# An antibody Fv against a DUF5615 family PIN-like protein

The surface covered by the starting antibody centred on an exposed loop of the target and the helix that follows it, where hydrophobic side chains lie among glutamates. The target was a DUF5615 family PIN-like protein from Bacteroidota, possibly a single domain of a longer protein. All structures and outcomes described here were computed from models of the interface, and none was measured.

Target sequence: MKFLANENFPLKSFRILQDKGYDIKHIGLELPSVTDEEVMAFAIEEGRAIITFDSDYGELVYKHGYKPPGVIYLRWK

Starting Fv: VH: QVQLQQSGPELVKPGASVKMSCKASGYTFTDDDIGWVKQRTGQGLEWIGEIKPENGNTYYNEKFKDKATLTADKSSNTAYMQLSSLTSEDSAVYFCARLNKGLRFALDYWGQGTTVTVSS VL: DIELTQSPASLSASVGETVTITCRASGNIFSFLAWYQQKQGKSPQLLVYKASNLADGVPSRFSGSGSGTQYSLKINSLQPEDFGSYYCQHTIGSRARTFGGGTKLEIK

Predicted complex (target, then binder):
Amino acid sequence: MKFLANENFPLKSFRILQDKGYDIKHIGLELPSVTDEEVMAFAIEEGRAIITFDSDYGELVYKHGYKPPGVIYLRWK
Amino acid sequence: QVQLQQSGPELVKPGASVKMSCKASGYTFTDDDIGWVKQRTGQGLEWIGEIKPENGNTYYNEKFKDKATLTADKSSNTAYMQLSSLTSEDSAVYFCARLNKGLRFALDYWGQGTTVTVSS
Amino acid sequence: DIELTQSPASLSASVGETVTITCRASGNIFSFLAWYQQKQGKSPQLLVYKASNLADGVPSRFSGSGSGTQYSLKINSLQPEDFGSYYCQHTIGSRARTFGGGTKLEIK
């Protein structure tokens, strides 16, 4: 499964996942000053599930009618 | 000023390989990516693929994945494309261009093109 | 992969006229569309990025518009130096950044 970390996803957490061998990109590294629409467009085009620590992000995605491959909410202990 | 200087024209035999270069100057080479575009005489533009000079990652148009190999050398600010198993269909002008992330991946600066002629 | 259908394939117009070139995408490209001008024997040059933003140094008589699957490039008050070919390109994602088939603009 391919992943896209949202713009506020911590870079340290992103590098940990990348080092573990996940196919993951960070939208903040791919596109400067991204909008929510641009995150959705990137995720849809590249077939990436959005991964985020922001618990409200999934509702925001579906409220605008975009349909990315998925939204995955993470929590770190 | 941003410049992409490409290597000179190539006349090659069918079945051979050719490697062309694209030297970047006027910007930080690792800040943006390099895309490659094919244009046959009298025809439109075809996307070949791209390389991220920062880490060497490549992404190819499926049509070219077994034809083209993209590399980059950060120490010389140079991107390369190798074409293998050449046929007459590979005779074209090949452009490199800067894939500008801030312009949402538009190709804002182009090299002058490298003409490849596969002998008939 | 998303295909871009560009129309017309060729166009003749007089200096001072306004022309419009269209680019239709087979799926939503979210305004990730660029326009390029190519003069005979030269490299392409960027005109418009993200559907409607003019690149630095491009005359204001050029404008891009559109969203979703329908995009246009408009050239107001056509000048002799505008002769050449025009290409659209969808630019989102790294799988394929496909070009339209091109429009050859000839000045009468």

Residues are numbered sequentially along each chain, without an antibody numbering scheme. Each variant added one edit to the baseline, meaning the best design up to that point.

## Contacts around the target loop and helix

The heavy-chain K101T variant, in CDR-H3, was predicted to be a worse binder than the baseline, which was then the starting Fv. The lysine had only grazed target L29, E30, L31 and P32, and with threonine the complex could not be modelled reliably. Such light contacts explained little, though a long, positive side chain may suit the neighbourhood of E30 better than a short, branched one.

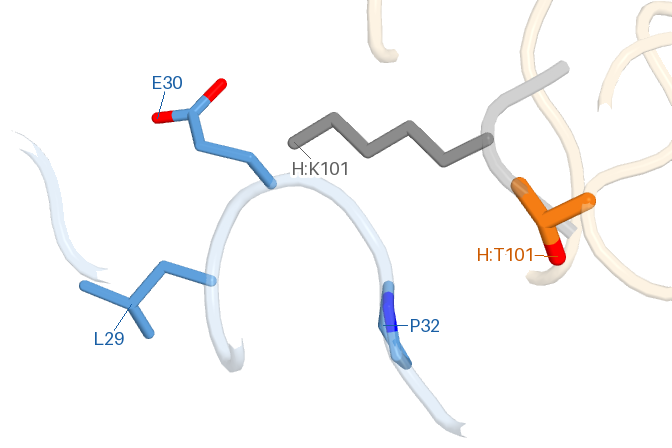
Heavy-chain K101T near target L29, E30 and P32, with the old side chain in gray, the new one in orange and target residues in blue. In every panel, a dashed line is a polar contact in that particular model; the text goes by what most predictions agree on, which may be fewer bonds.

With light-chain F32N, in CDR-L1, predicted binding deteriorated. The phenylalanine had rested against target L31 and E38, bridging loop and helix, whereas the asparagine variant found no dependable pose. A small polar amide was probably a poor substitute for a broad ring covering the leucine.

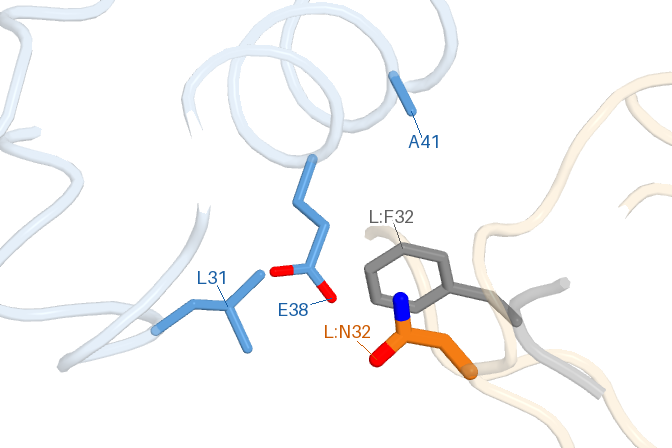
Light-chain F32N with target L31, E38 and A41.

The light-chain G93I form, in CDR-L3, performed worse than the baseline in the prediction. Glycine had made only glancing contact with target E45 and E46, and the variant's placement was uncertain. Isoleucine might have crowded the end of the helix or strained a turn that depended on glycine's backbone freedom.

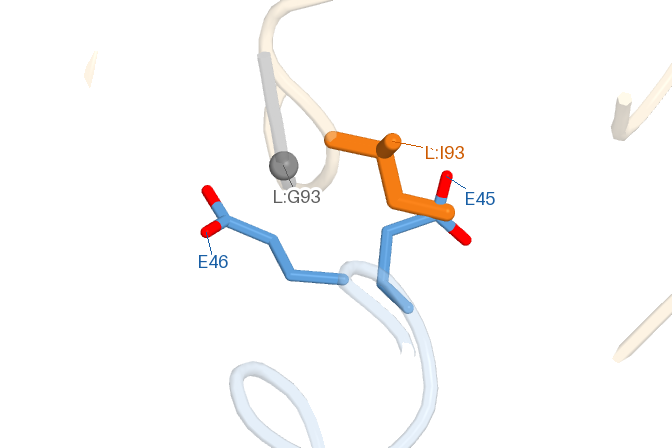
Light-chain G93I laid onto the baseline pose, beside target E45 and E46.

The heavy-chain R104D variant was also expected to be a poorer binder. This CDR-H3 arginine had lain against target L31, hydrogen-bonded to the backbone of P32 and S33, and formed a salt bridge with E38. No trustworthy pose emerged with aspartate, which is short, cannot donate those hydrogen bonds and would presumably be repelled by E38.

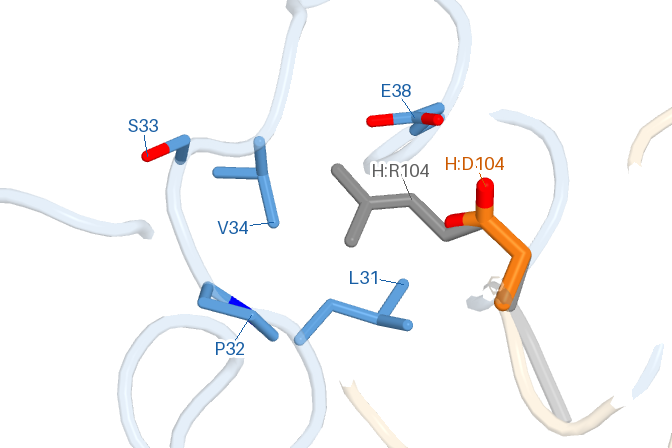
Heavy-chain R104D laid onto the baseline pose, with target L31, P32, S33, V34 and E38.

For light-chain G93A, modelled binding weakened. The glycine's faint contact with target E45 and E46 again gave way to an unresolved pose. Since even a methyl group was unfavorable, the bulk of isoleucine was unlikely to be the whole explanation for the earlier result. A backbone requirement or a very tight space would fit both variants.

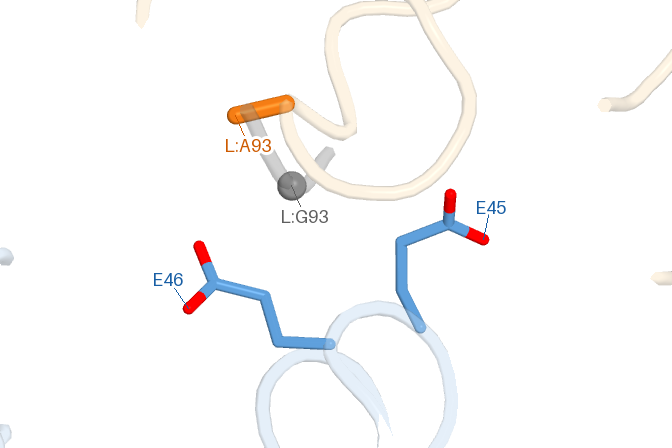
Light-chain G93A laid onto the baseline pose, next to target E45 and E46.

## CDR-H3 against target E30, L31 and E38

The heavy-chain F105A form fell below the baseline in predicted binding. The phenylalanine had packed against target L31 and F42, and the alanine variant could not be positioned with confidence. Removing the ring probably left this hydrophobic patch poorly covered.

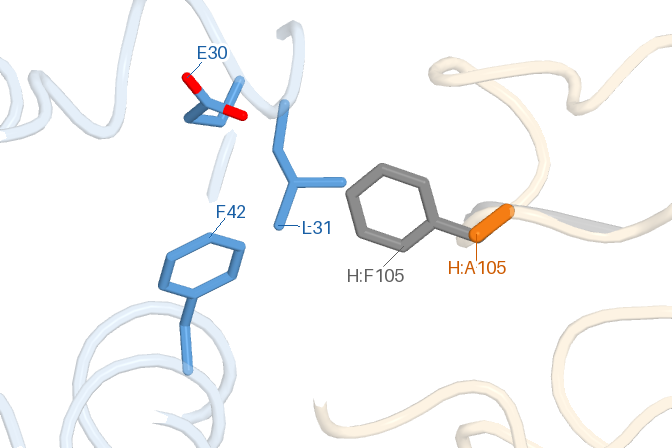
Heavy-chain F105A laid onto the baseline pose, with target E30, L31 and F42.

The heavy-chain F105Y variant was predicted to be a better binder than the baseline. Where phenylalanine had offered only packing against target L31 and F42, tyrosine kept the L31 contact and hydrogen-bonded to both the side chain and the backbone of E30. The hydroxyl apparently found polar partners at the edge of the patch while the ring continued to cover the leucine. This variant became the baseline.

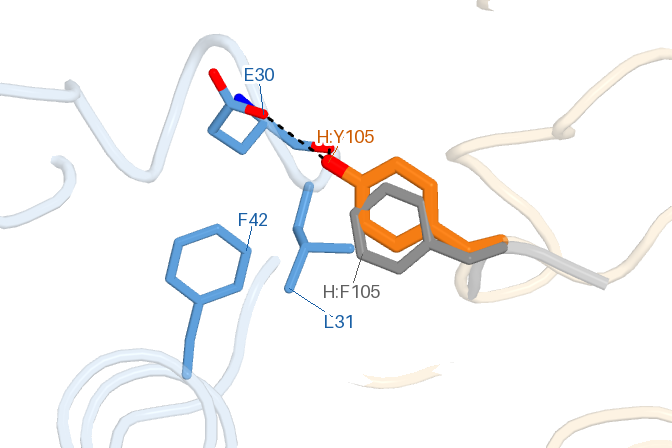
Heavy-chain F105Y with target E30, L31 and F42.

With heavy-chain R104S, predicted binding deteriorated sharply. The arginine had still been packing against target L31 and E38, pairing with the E38 charge and bonding to the P32 and S33 backbone. Serine yielded no reliable pose. Because a neutral replacement also lost ground, repulsion alone probably did not explain the aspartate result, and arginine's reach and guanidinium group seemed valuable in themselves.

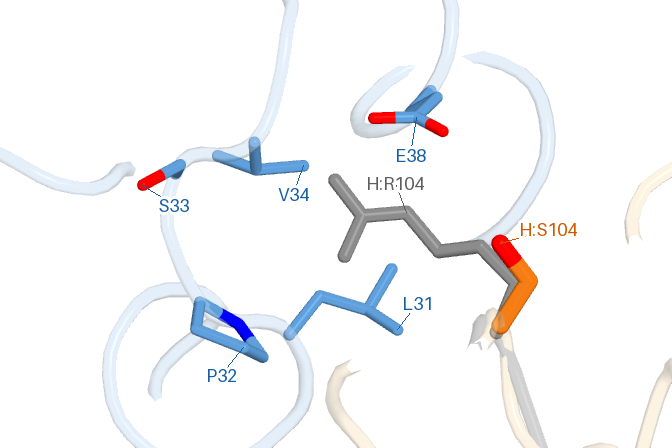
Heavy-chain R104S laid onto the baseline pose, among target L31, P32, S33, V34 and E38.

The heavy-chain Y105K form performed far worse than the baseline in the model. Tyrosine's hydrogen bonds to target E30 and packing on L31 gave way to an uncertain complex. Lysine could in principle pair with E30, but it has no flat face to lay over L31. Together, the variants here suggested that the ring was the foundation and the hydroxyl a useful addition.

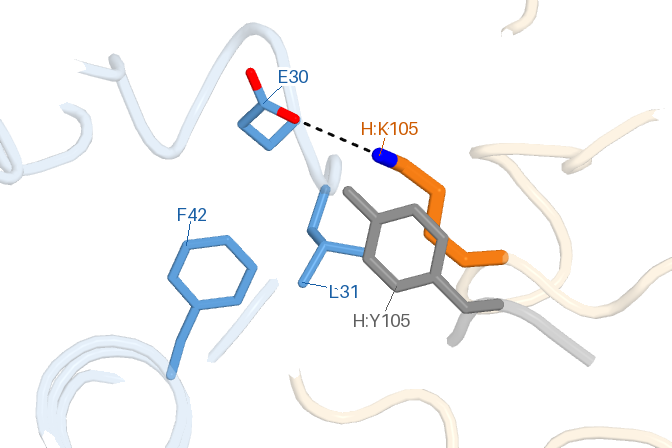
Heavy-chain Y105K with target E30, L31 and F42.

## CDR-L3 along the helix

The light-chain I92Y variant was predicted to be a much worse binder. Isoleucine had nestled against target A41, F42 and E45, and the tyrosine variant lacked a convincing pose. The long, rigid ring was probably too large for this spot on the helix.

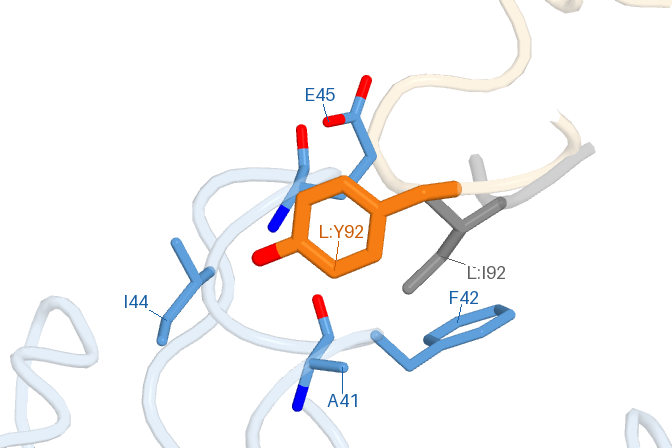
Light-chain I92Y laid onto the baseline pose, against target A41, F42, I44 and E45.

When light-chain G93A was tried on the baseline carrying heavy-chain Y105, computed binding dropped steeply. As before, glycine had only brushed target E45 and E46, and alanine left the pose in doubt. The added heavy-chain hydrogen bonds evidently did not compensate for whatever the methyl group disturbed.

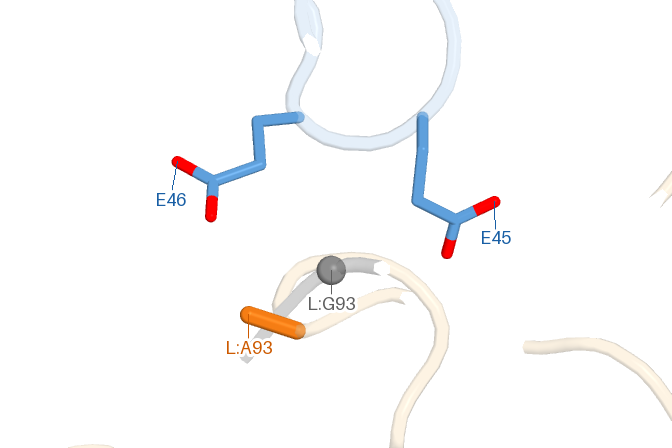
Light-chain G93A laid onto the pose of the F105Y baseline, beside target E45 and E46.

## CDR-H2 and CDR-L3 on either side of the site

The heavy-chain N55R form, in CDR-H2, outperformed the baseline in the prediction. Asparagine had made no consistent contact with the target. Arginine reached another helix, where it formed a salt bridge with D19 and both packed against and hydrogen-bonded to Q18. These gains seemed to outweigh the like charge of nearby target R15. Elsewhere, light-chain F32 picked up contact with target A41. The edit was carried forward.

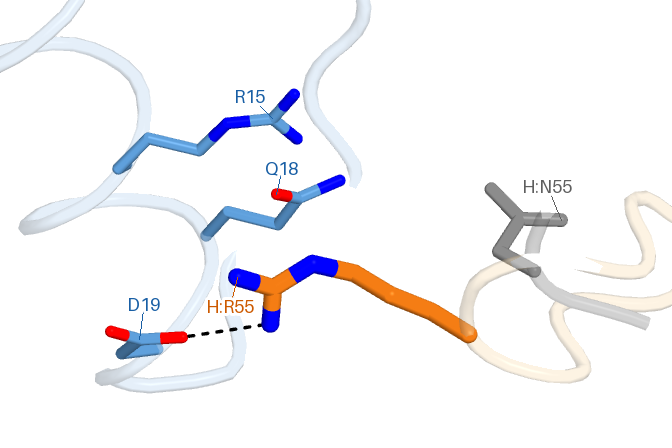
Heavy-chain N55R with target R15, Q18 and D19.

The light-chain I92L variant was modelled as a better binder than that new baseline. Isoleucine had by then been touching target F42 and E45 without A41, whereas leucine packed against A41 as well. Light-chain S94 also gained a hydrogen bond to target K25. Leucine is the same size as isoleucine but branches farther from the backbone, which may have improved the fit without the bulk of tyrosine. It joined the baseline.

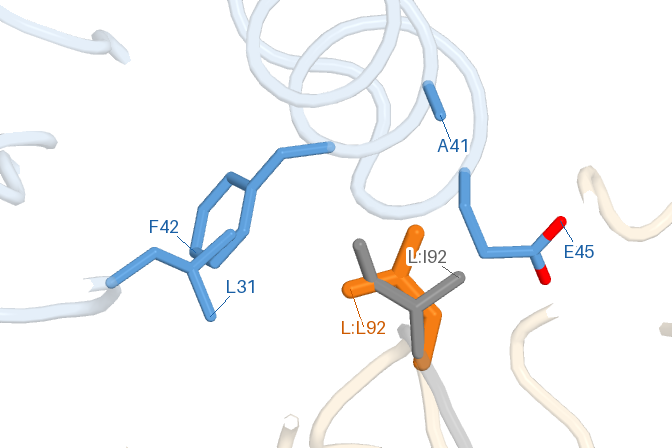
Light-chain I92L with target L31, A41, F42 and E45.

## CDR-H3 beside target L29 to P32

With heavy-chain G102V, predicted binding stayed about the same. Glycine and valine alike only skimmed target P32, so there appeared to be room for a side chain but little for it to gain. The baseline kept its glycine.

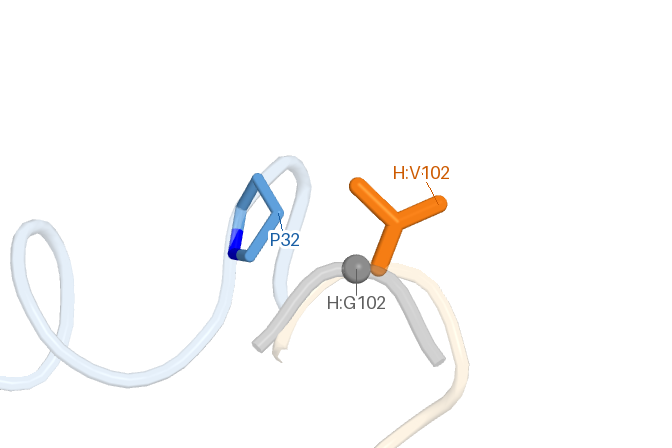
Heavy-chain G102V beside target P32.

The heavy-chain K101R form performed on a par with the baseline in the model. In this background the lysine hydrogen-bonded to the backbone of target L29 and packed against E30, and arginine did the same. Either long, positive side chain seemed able to serve, consistent with the earlier loss on shortening to threonine. Lysine was retained.

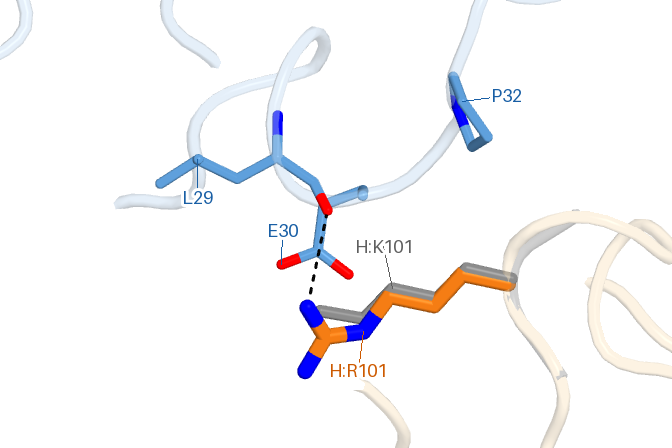
Heavy-chain K101R with target L29, E30 and P32.

## The assembled interface

The best design combined heavy-chain F105Y and N55R with light-chain I92L. It was predicted to bind far better than the starting Fv, although its modelled interface carried only moderate confidence.

Final Fv: VH: QVQLQQSGPELVKPGASVKMSCKASGYTFTDDDIGWVKQRTGQGLEWIGEIKPERGNTYYNEKFKDKATLTADKSSNTAYMQLSSLTSEDSAVYFCARLNKGLRYALDYWGQGTTVTVSS VL: DIELTQSPASLSASVGETVTITCRASGNIFSFLAWYQQKQGKSPQLLVYKASNLADGVPSRFSGSGSGTQYSLKINSLQPEDFGSYYCQHTLGSRARTFGGGTKLEIK

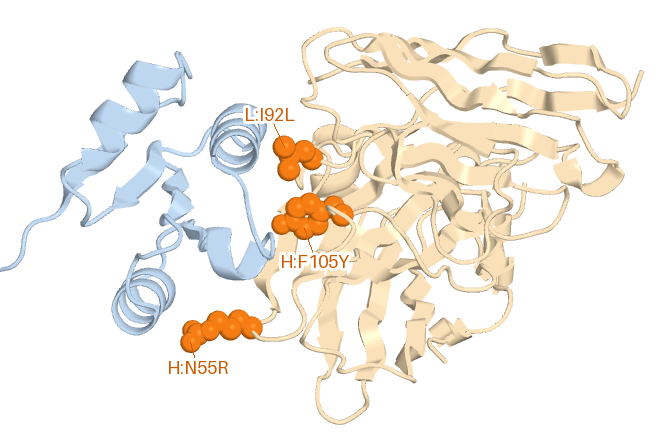
The whole final complex, with the target in pale blue, the binder in pale orange and side chains that differ from the start as orange spheres.

The predictions favored a binder that covered the target's L31, A41 and F42 with well-fitted hydrophobic groups. That meant aromatic rings at light-chain 32 and heavy-chain 105, preferably tyrosine at the latter to engage target E30, and leucine at light-chain 92.

Around this core, they favored long, positive side chains: arginine at heavy-chain 104 for target E38 and the loop backbone, arginine at heavy-chain 55 for Q18 and D19, and lysine or arginine at heavy-chain 101 beside L29 and E30. Heavy-chain K52 and light-chain K50 also formed salt bridges, with target E30 and E38 respectively, but were never varied.

The changes to avoid, by these predictions, were losing either core ring, shortening heavy-chain 101 or 104, putting a bulky ring at light-chain 92 and replacing light-chain G93. That glycine mattered despite its minimal contact with the target, whereas heavy-chain G102 accepted valine with no appreciable change.